# Minibinder interactions with a Myxococcota recombinase catalytic domain

Target, a resolvase/invertase-type recombinase catalytic domain-containing protein from Myxococcota: MDPVWQRLWLRCQQHDWQSLAFIGSSKRDPDGVLEIAHGMARLASELGQELTVFDARNLGLKDMGRMLAQIQSITSRGKRCIVVLKLVTENATTVPMAQNVDAALLGVFIGETSVIAASRTVDEVGRPKFLGSVVLNASLAK

Starting minibinder, 83 residues: MRVTIKAKTAEELAEKVRAFAREHGLDLEEALEGFELLADLPFTVNLDSEDDDLFNVRFPSSDKGYSVRFVYDYDEGEYKAYI

The predicted pose of the binder on its target:
Amino acid sequence: MDPVWQRLWLRCQQHDWQSLAFIGSSKRDPDGVLEIAHGMARLASELGQELTVFDARNLGLKDMGRMLAQIQSITSRGKRCIVVLKLVTENATTVPMAQNVDAALLGVFIGETSVIAASRTVDEVGRPKFLGSVVLNASLAK
Amino acid sequence: MRVTIKAKTAEELAEKVRAFAREHGLDLEEALEGFELLADLPFTVNLDSEDDDLFNVRFPSSDKGYSVRFVYDYDEGEYKAYI
């Protein structure tokens, strides 16, 4: 397993969460945030933990209630999940989704992510939700 | 140009880098805003680096092609910017 993924996992595990929003996007690597979330799920599985990944990047407002119910079903059984979301400027559903989960991570793709859009997302979701950020350039997210 | 700017806080570092940018006619605002965003969060993990929790982020600057590498030096307890 890549040691960088283990470091990310350990930093997140210092906080008490069952549902975690992972918020970011990249035009050059549109699946990059989702692939990171799946990497975390694979590491969790190797440690004997079940971690479900929800792809909510294109979630519409009318489907939000259904996905939140699925999340609550998982967390009520003592299991964990990651919800992958775009920046608020790309999908406004990100704010209510992130506000209804326990914690958030910000994904920043160097030289690509709009700093204004990321900052607005942190402000609208609420800075206290954020455990931290994950940084990468487009070549790593291949 | 090879310059190192140091400060005890992220706010102070950003101030110094802005002053440097004004003095030399550089546009480093995108890099600074990125630094300020990340420094305000509890942690940053760089997936491009095997270094531990070192805040080692390189942001491109505007059309001039400059970049700034931001680092937190745990031994000295201070932020650094390499321009």
């Amino acid at each position: 397993m890549d040691p960088v993924w283990q470091r990310l996992w350990l930093r997140c595990q210092q906080h008490d969460w069952q549902s975690l929003a992972f918020i970011g996007s990249s035009k050059r690597d549109p699946d990059g945030v989702l692939e990171i979330a799946h990497g975390m799920a694979r590491l969790a599985s190797e440690l004997g933990q079940e971690l479900t990944v929800f792809d909510a990047r294109n979630l519409g407002l009318k489907d939000m209630g259904r996905m939140l119910a699925q999340i609550q079903s998982i967390t009520s059984r003592g299991k964990r999940c990651i919800v992958v979301l775009k920046l608020v400027t790309e999908n406004a559903t990100t704010v209510p989704m992130a506000q209804n989960v326990d914690a958030a991570l910000l994904g920043v793709f160097i030289g690509e992510t709009s700093v204004i859009a990321a900052s607005r997302t942190v402000d609208e979701v609420g800075r206290p939700k954020f455990l931290g950020s994950v940084v990468l350039n487009a070549s790593l997210a291949k | 140009m090879r310059v190192t700017i140091k400060a005890k806080t992220a706010e102070e570092l950003a101030e110094k880098v802005r002053a440097f940018a004004r003095e030399h006619g550089l546009d480093l605002e995108e890099a600074l805003e990125g630094f300020e965003l990340l420094a305000d969060l509890p942690f940053t993990v760089n997936l491009d680096s095997e270094d531990d929790d070192l805040f080692n982020v390189r942001f491109p600057s505007s059309d001039k092609g400059y970049s700034v590498r931001f680092v937190y030096d745990y031994d000295e307890g201070e932020y650094k910017a390499y321009i």

The site centred on the target strand running from S133 to L136, which paired with strand 2 of the binder. On one side lay a target helix carrying V4, R7, L8 and R11. On the other, binder helix 2 and strand 3 met a surface that included L106, I110, V115 and R127. All structures and binding outcomes here were computed, and none was measured in an assay.

## Helix 2 and the start of the paired strand

The first variant combined L41Q, F43M, E50A and D53T. Binder L41 had rested against target L106, F130 and G132, and F43 against R11, L105, L131 and G132. E50 had grazed R7, and D53 had formed a salt bridge with R11. Once these mutations were in the sequence, predicted affinity was lower. Q41 hydrogen-bonded to S133 but left L106 and F130, M43 lost L105 and G132, and the salt bridge disappeared. Reduced nonpolar burial probably contributed.

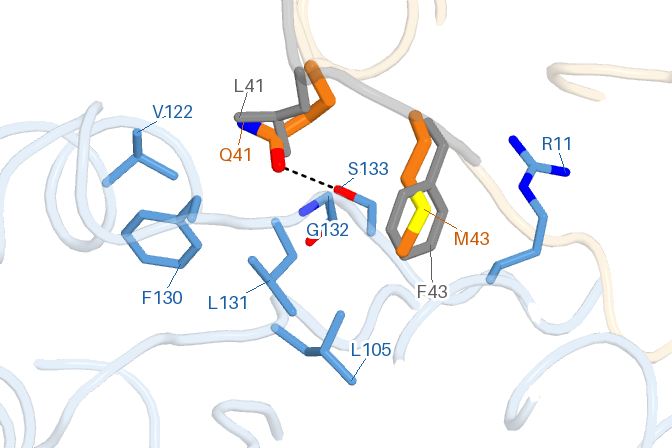
F43M and L41Q near target R11, L105, F130 and S133, with old side chains gray, new ones orange and target residues blue. Throughout, dashed lines are the polar contacts of just the one model drawn; the text goes by what most predictions agree on, which may be fewer bonds.

L37I and D53E altered a binder leucine touching target L106, A118 and S119, and the aspartate paired with R11. Modelled binding went down against the best design so far, still the starting sequence. I37 kept only S119, and E53 made no lasting contact. Conserving chemical class apparently did not conserve fit.

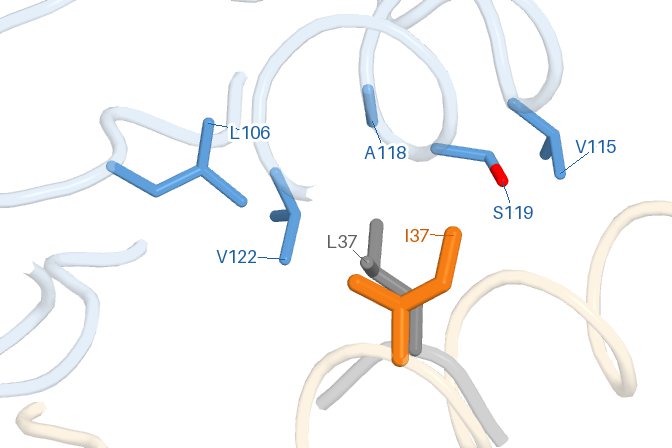
L37I beside target L106, A118 and S119.

F43I and S49P replaced the binder ring lying against target L105 and L131, and a serine skimming V4 and R7. Bearing these substitutions, the binder was predicted to bind much less strongly. I43 touched V135 instead, and the backbone hydrogen bonds to S133 moved from binder positions 43 and 45 to 42 and 44. This suggested a slipped strand register, which either mutation might have caused.

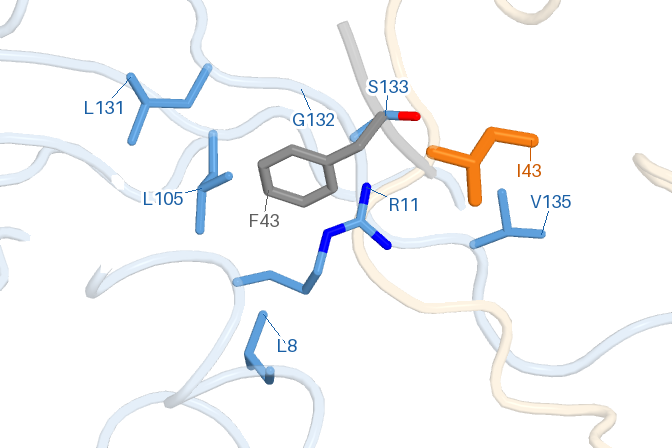
F43I with target L105, L131, S133 and V135.

Next came D40E, P42Q, E50S and F59M. Binder D40 had lain along target R127 in a salt bridge, P42 had touched L131, E50 had grazed R7, and F59 had covered I110. Computed binding after these changes was much weaker. E40 kept the bridge without the packing, and M59 hardly reached I110. Q42 added hydrogen bonds to H15 and the F130 backbone, which seemingly could not offset the looser fit.

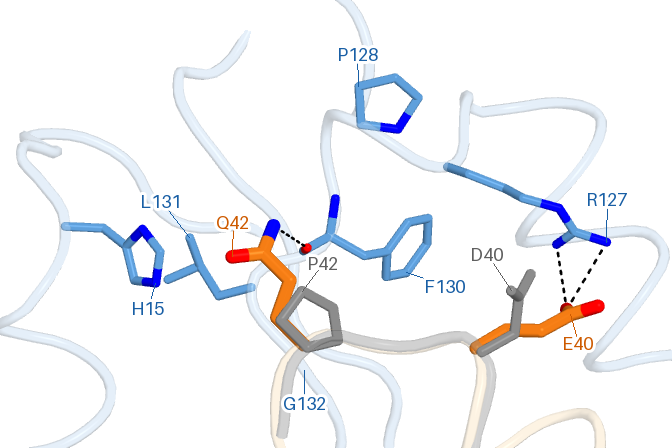
P42Q and D40E near target H15, R127, F130 and L131.

## The loop after strand 2 and the flanking contacts

E33N and D48E changed a binder residue just within reach of target V115, and one that touched L136 and hydrogen-bonded to N137. The pair was expected to leave affinity about intact, and was not kept. N33 remained peripheral, while E48 retained the packing and the bond to the N137 backbone. The lost bond to the N137 side chain may have mattered little.

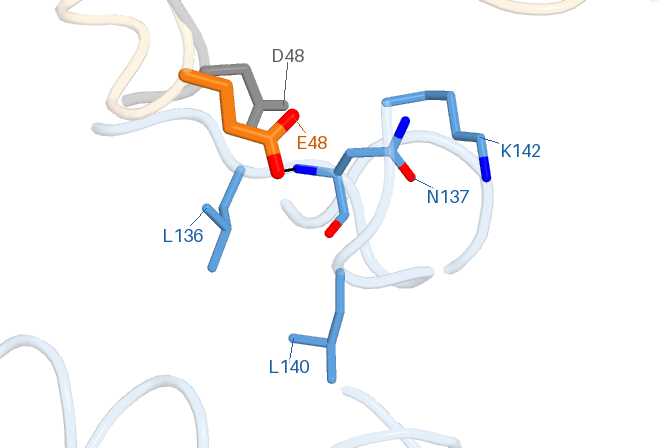
D48E beside target L136 and N137.

P60L and G77R replaced a binder proline lying against target G111 and a glycine outside the interface. With both in the sequence, predicted affinity was lower. Neither new residue engaged the target. Losing the proline contact may have been costly, though replacing a glycine can also strain the binder's fold.

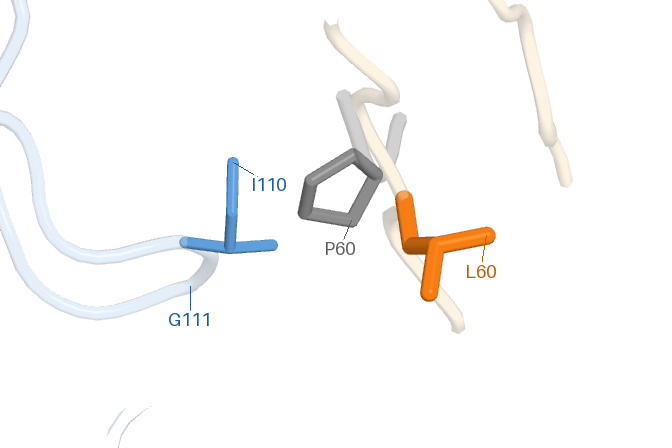
P60L near target I110 and G111.

G34L and L47D were tried together. Binder G34 had only brushed target V115, whereas L47 had nestled among V4, I36, V134 and L136. Modelled binding went up, making this the best design so far. L34 reached V108 and V115, plausibly filling space that glycine left empty. D47 gave up most of the nonpolar pocket but gained a salt bridge with K142 and hydrogen bonds to the N137 and A138 backbone. The benefit could not be assigned to either mutation alone.

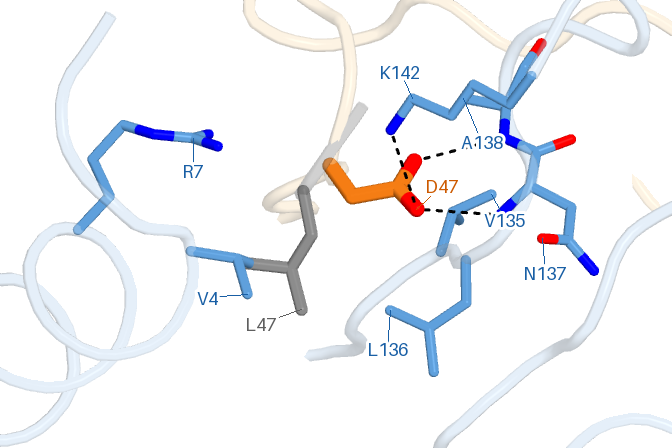
L47D with target V4, L136, N137, A138 and K142.

On this new background, L34G and D48A removed the binder leucine touching target V108 and V115, and an aspartate now only skimming M1 and A138. Bearing these substitutions, the binder was predicted to bind less strongly. A48 settled against A138 and S139, but G34 lost the leucine's packing, the likelier source of the decline.

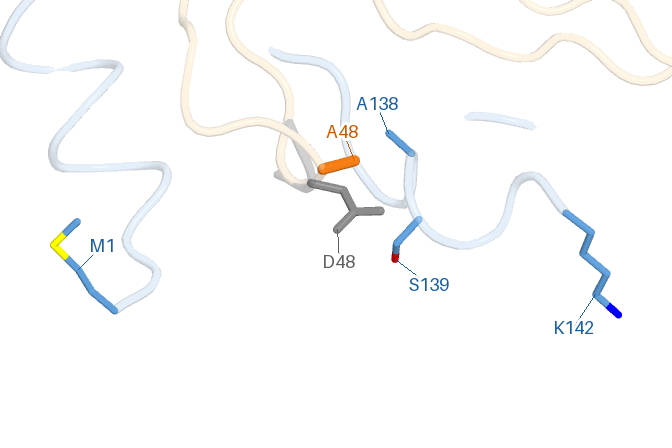
D48A near target M1, A138 and S139.

Another variant combined V17I, D47W, L54D and V57A. Binder V17 had been away from the target, D47 had paired with target K142, L54 had grazed R11, and V57 had touched I110 and V135. Computed binding afterwards was stronger, and all four mutations joined L34 in the best design so far. W47 filled the pocket formed by V4, W5, L8, I36, V134 and L136, reaching further than the original leucine, and D54 formed a salt bridge with R11. These gains probably outweighed the lost K142 bridge and the reduced contact at A57. I17 stayed off the interface.

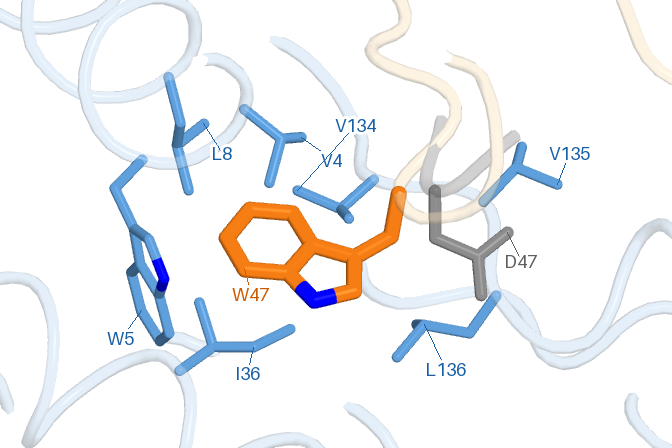
D47W among target V4, W5, L8, I36, V134 and L136.

E50Q and R58L neutralized two peripheral binder residues, the first near target R7 and the second near I110 and A141. They were expected to lower affinity. Q50 lost its faint contact and L58 remained marginal, so the contacts offered little explanation.

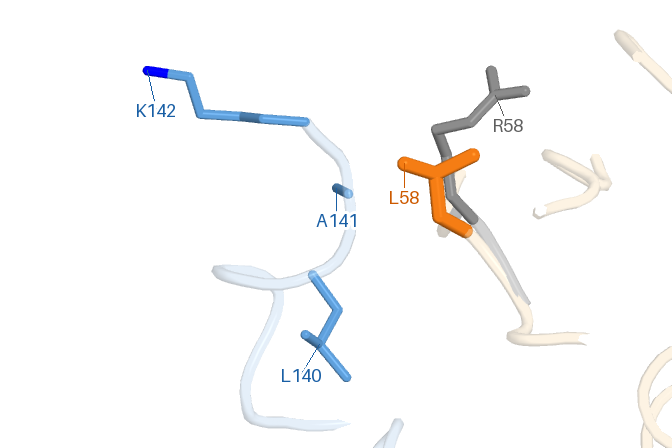
R58L near target L140, A141 and K142.

## Strand 2 and its neighbours

L34G, V45I, W47L and F59L changed the binder residues facing target V108 and V115, pairing with S133 and V135, filling the W5 pocket, and covering I110, respectively. Once they were in the sequence, predicted affinity was far lower. I45 added contact with R7 and L8, but L47 no longer reached L8, and G34 and L59 made only glancing contact. Shrinking several hydrophobic side chains together was the likely cause.

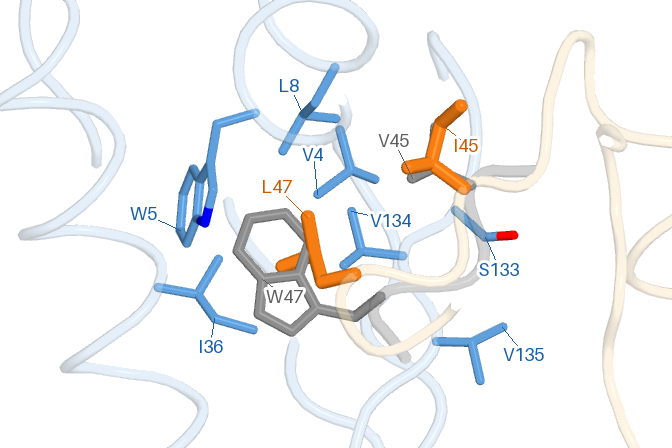
W47L and V45I with target W5, L8, S133 and V135.

T44H and V45T lay within the paired strand. Binder T44 had hydrogen-bonded to target S133 and touched V135, while V45 had made backbone bonds to both. Modelled binding went sharply down. T45 preserved the pairing, and both new residues hydrogen-bonded to R11, but H44 lost the threonine's contacts. That loss, or a polar group at the previously nonpolar position 45, may have been responsible.

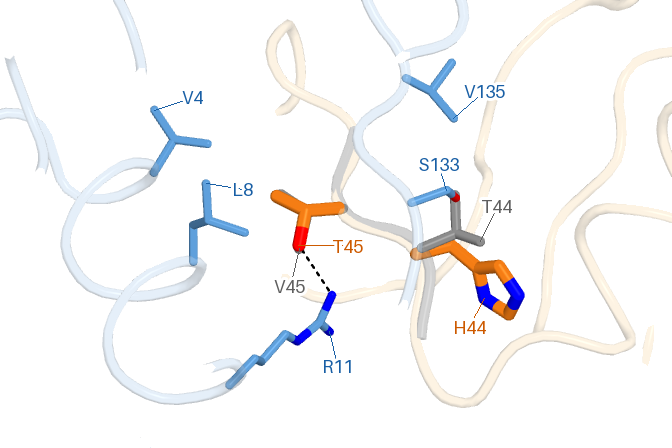
V45T and T44H near target R11, S133 and V135.

L34G was then paired with N46H. Binder L34 had covered target V108 and V115, and N46 had lightly touched V4, R7, V135 and A138. Bearing both substitutions, the binder was predicted to bind much less strongly. H46 leaned on V135, but the packing at 34 vanished, W47 left L8, and D48 and S49 lost hydrogen bonds to A138 and R7. The bulkier histidine may have disturbed the adjoining loop.

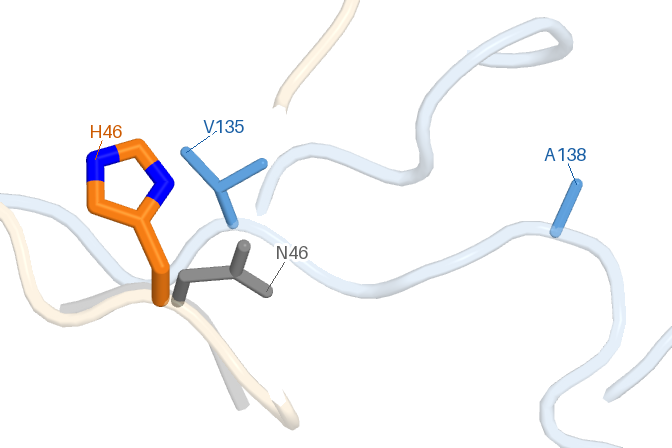
N46H beside target V135 and A138.

## Strand 3 and the surrounding contacts

D51E and F59L altered a binder aspartate at the fringe of target R7 and the ring over I110. Computed binding after this pair was weaker. E51 stayed marginal, L59 only skimmed I110 and A141, and binder L38 left V108. With little changed at 51, the missing ring was the more plausible cause.

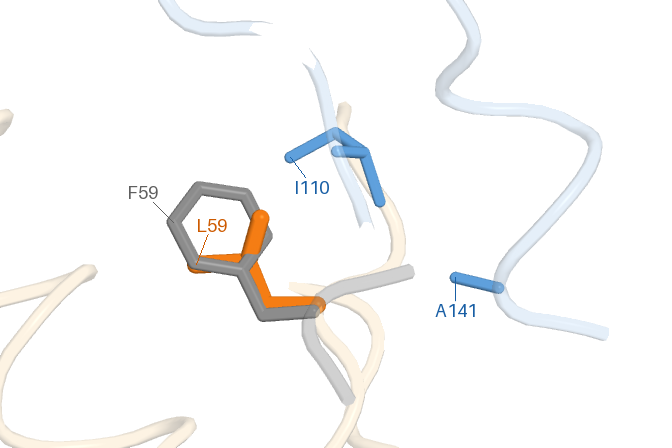
F59L near target I110 and A141.

L34T, L41V, E50H and F59I followed. Binder L34 had touched target V108 and V115, L41 had met F130 and G132, E50 had grazed R7, and F59 had covered I110. The set was expected to lower affinity greatly. T34 and I59 made only faint contact, V41 lost F130, and H50 made none. The β-branched replacements probably lacked the reach or shape of their predecessors.

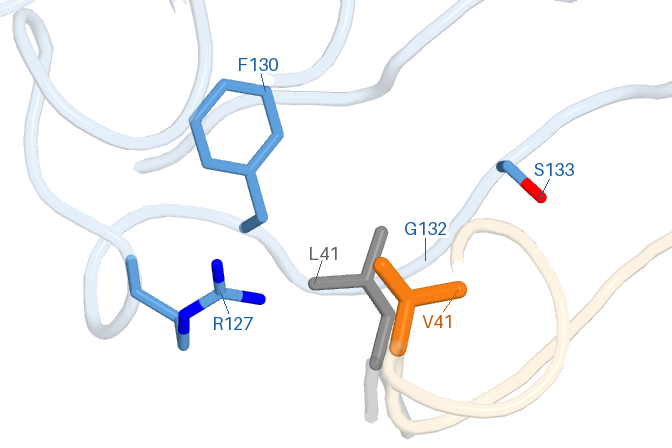
L41V beside target F130 and G132.

R2E, L34G, W47L and R58E were also combined. Binder R2 had been clear of the target and R58 had skimmed I110 and A141, while L34 and W47 had occupied the V108 patch and the W5 pocket. With these mutations in place, predicted affinity was far lower. Neither glutamate found a firm partner, G34 lost its packing and L47 fell short of L8. The repeated pattern pointed to lost burial at 34 and 47, although the charge reversals could have contributed.

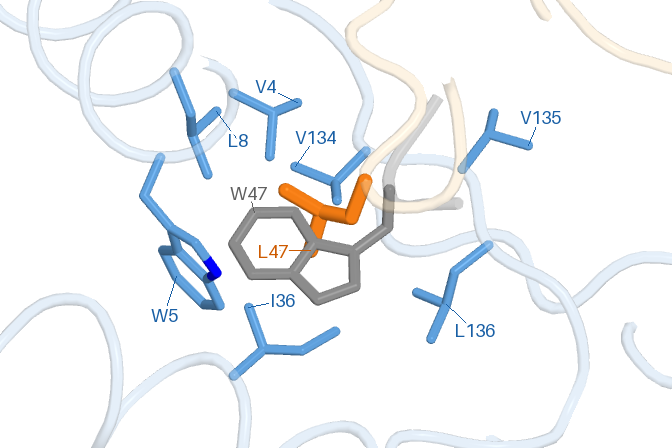
W47L among target V4, W5, L8, I36 and L136.

D52E and F59S changed the binder aspartate salt-bridged to target R7 and the ring against I110. Modelled binding went down steeply. E52 switched to R11, binder D54 lost its own bridge to that arginine, and S59 left I110 uncovered. The longer acid may have competed with D54, compounding the loss of the ring.

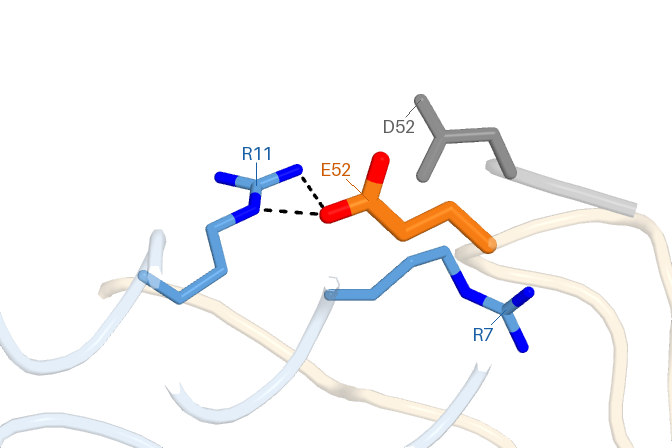
D52E with target R7 and R11.

F43Y, V45T, F59L and P60L spanned two binder strands. F43 had sat among target L8, R11, L105, L131 and G132, V45 had paired with S133 and V135, and F59 and P60 had both touched I110. Bearing these substitutions, the binder was predicted to bind far less strongly. The strand pairing survived, but Y43 lost L8, L105 and G132, and both leucines merely brushed I110. The tyrosine hydroxyl may have fitted poorly in the largely nonpolar recess.

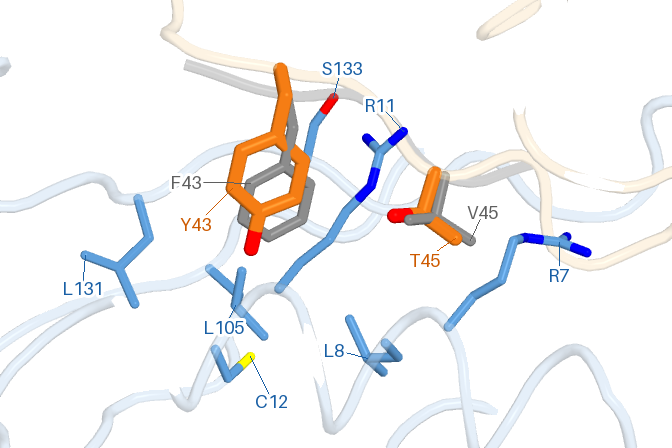
F43Y and V45T near target L8, R11, L105 and S133.

## The resulting complex

The best design overall carried V17I, G34L, L47W, L54D and V57A relative to the start. It was predicted to bind far better, with a confidently modelled interface.

Final sequence: MRVTIKAKTAEELAEKIRAFAREHGLDLEEALELFELLADLPFTVNWDSEDDDDFNARFPSSDKGYSVRFVYDYDEGEYKAYI

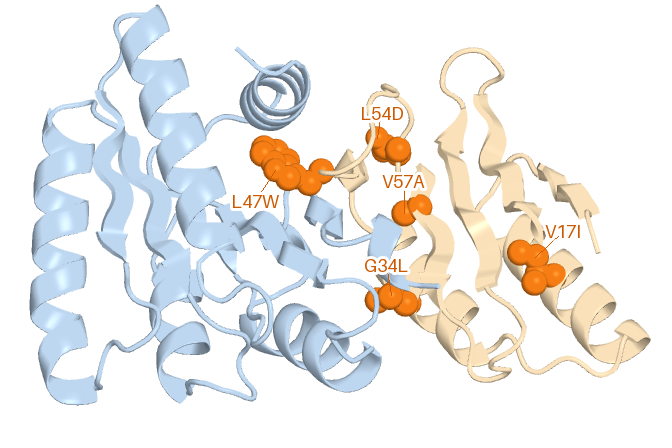
The whole final complex, with the target pale blue, the binder pale orange and side chains that differ from the start as orange spheres.

## What the target wants

Because every variant carried several mutations, preferences at single positions remained inferences. The predictions favored a binder strand paired in register with target S133 and V135, with T44 and V45 retained and a large hydrophobic side chain at each end. Phenylalanine suited position 43, beside L105 and L131. The best design placed tryptophan at 47, in the pocket lined by W5, L8 and I36, although an aspartate there had found polar partners instead.

Around that strand, the predictions favored leucines at binder positions 34, 37 and 41 against the target surface including V108, V115, A118 and F130, with F59 and P60 over I110. Aspartates at 40, 52 and 54 complemented target R127, R7 and R11, respectively.

The models argued against shrinking L34 or W47, replacing F43 or F59 even with similar residues, putting threonine at 45, and lengthening D40 or D52. New hydrogen bonds did not rescue variants that gave up close nonpolar packing.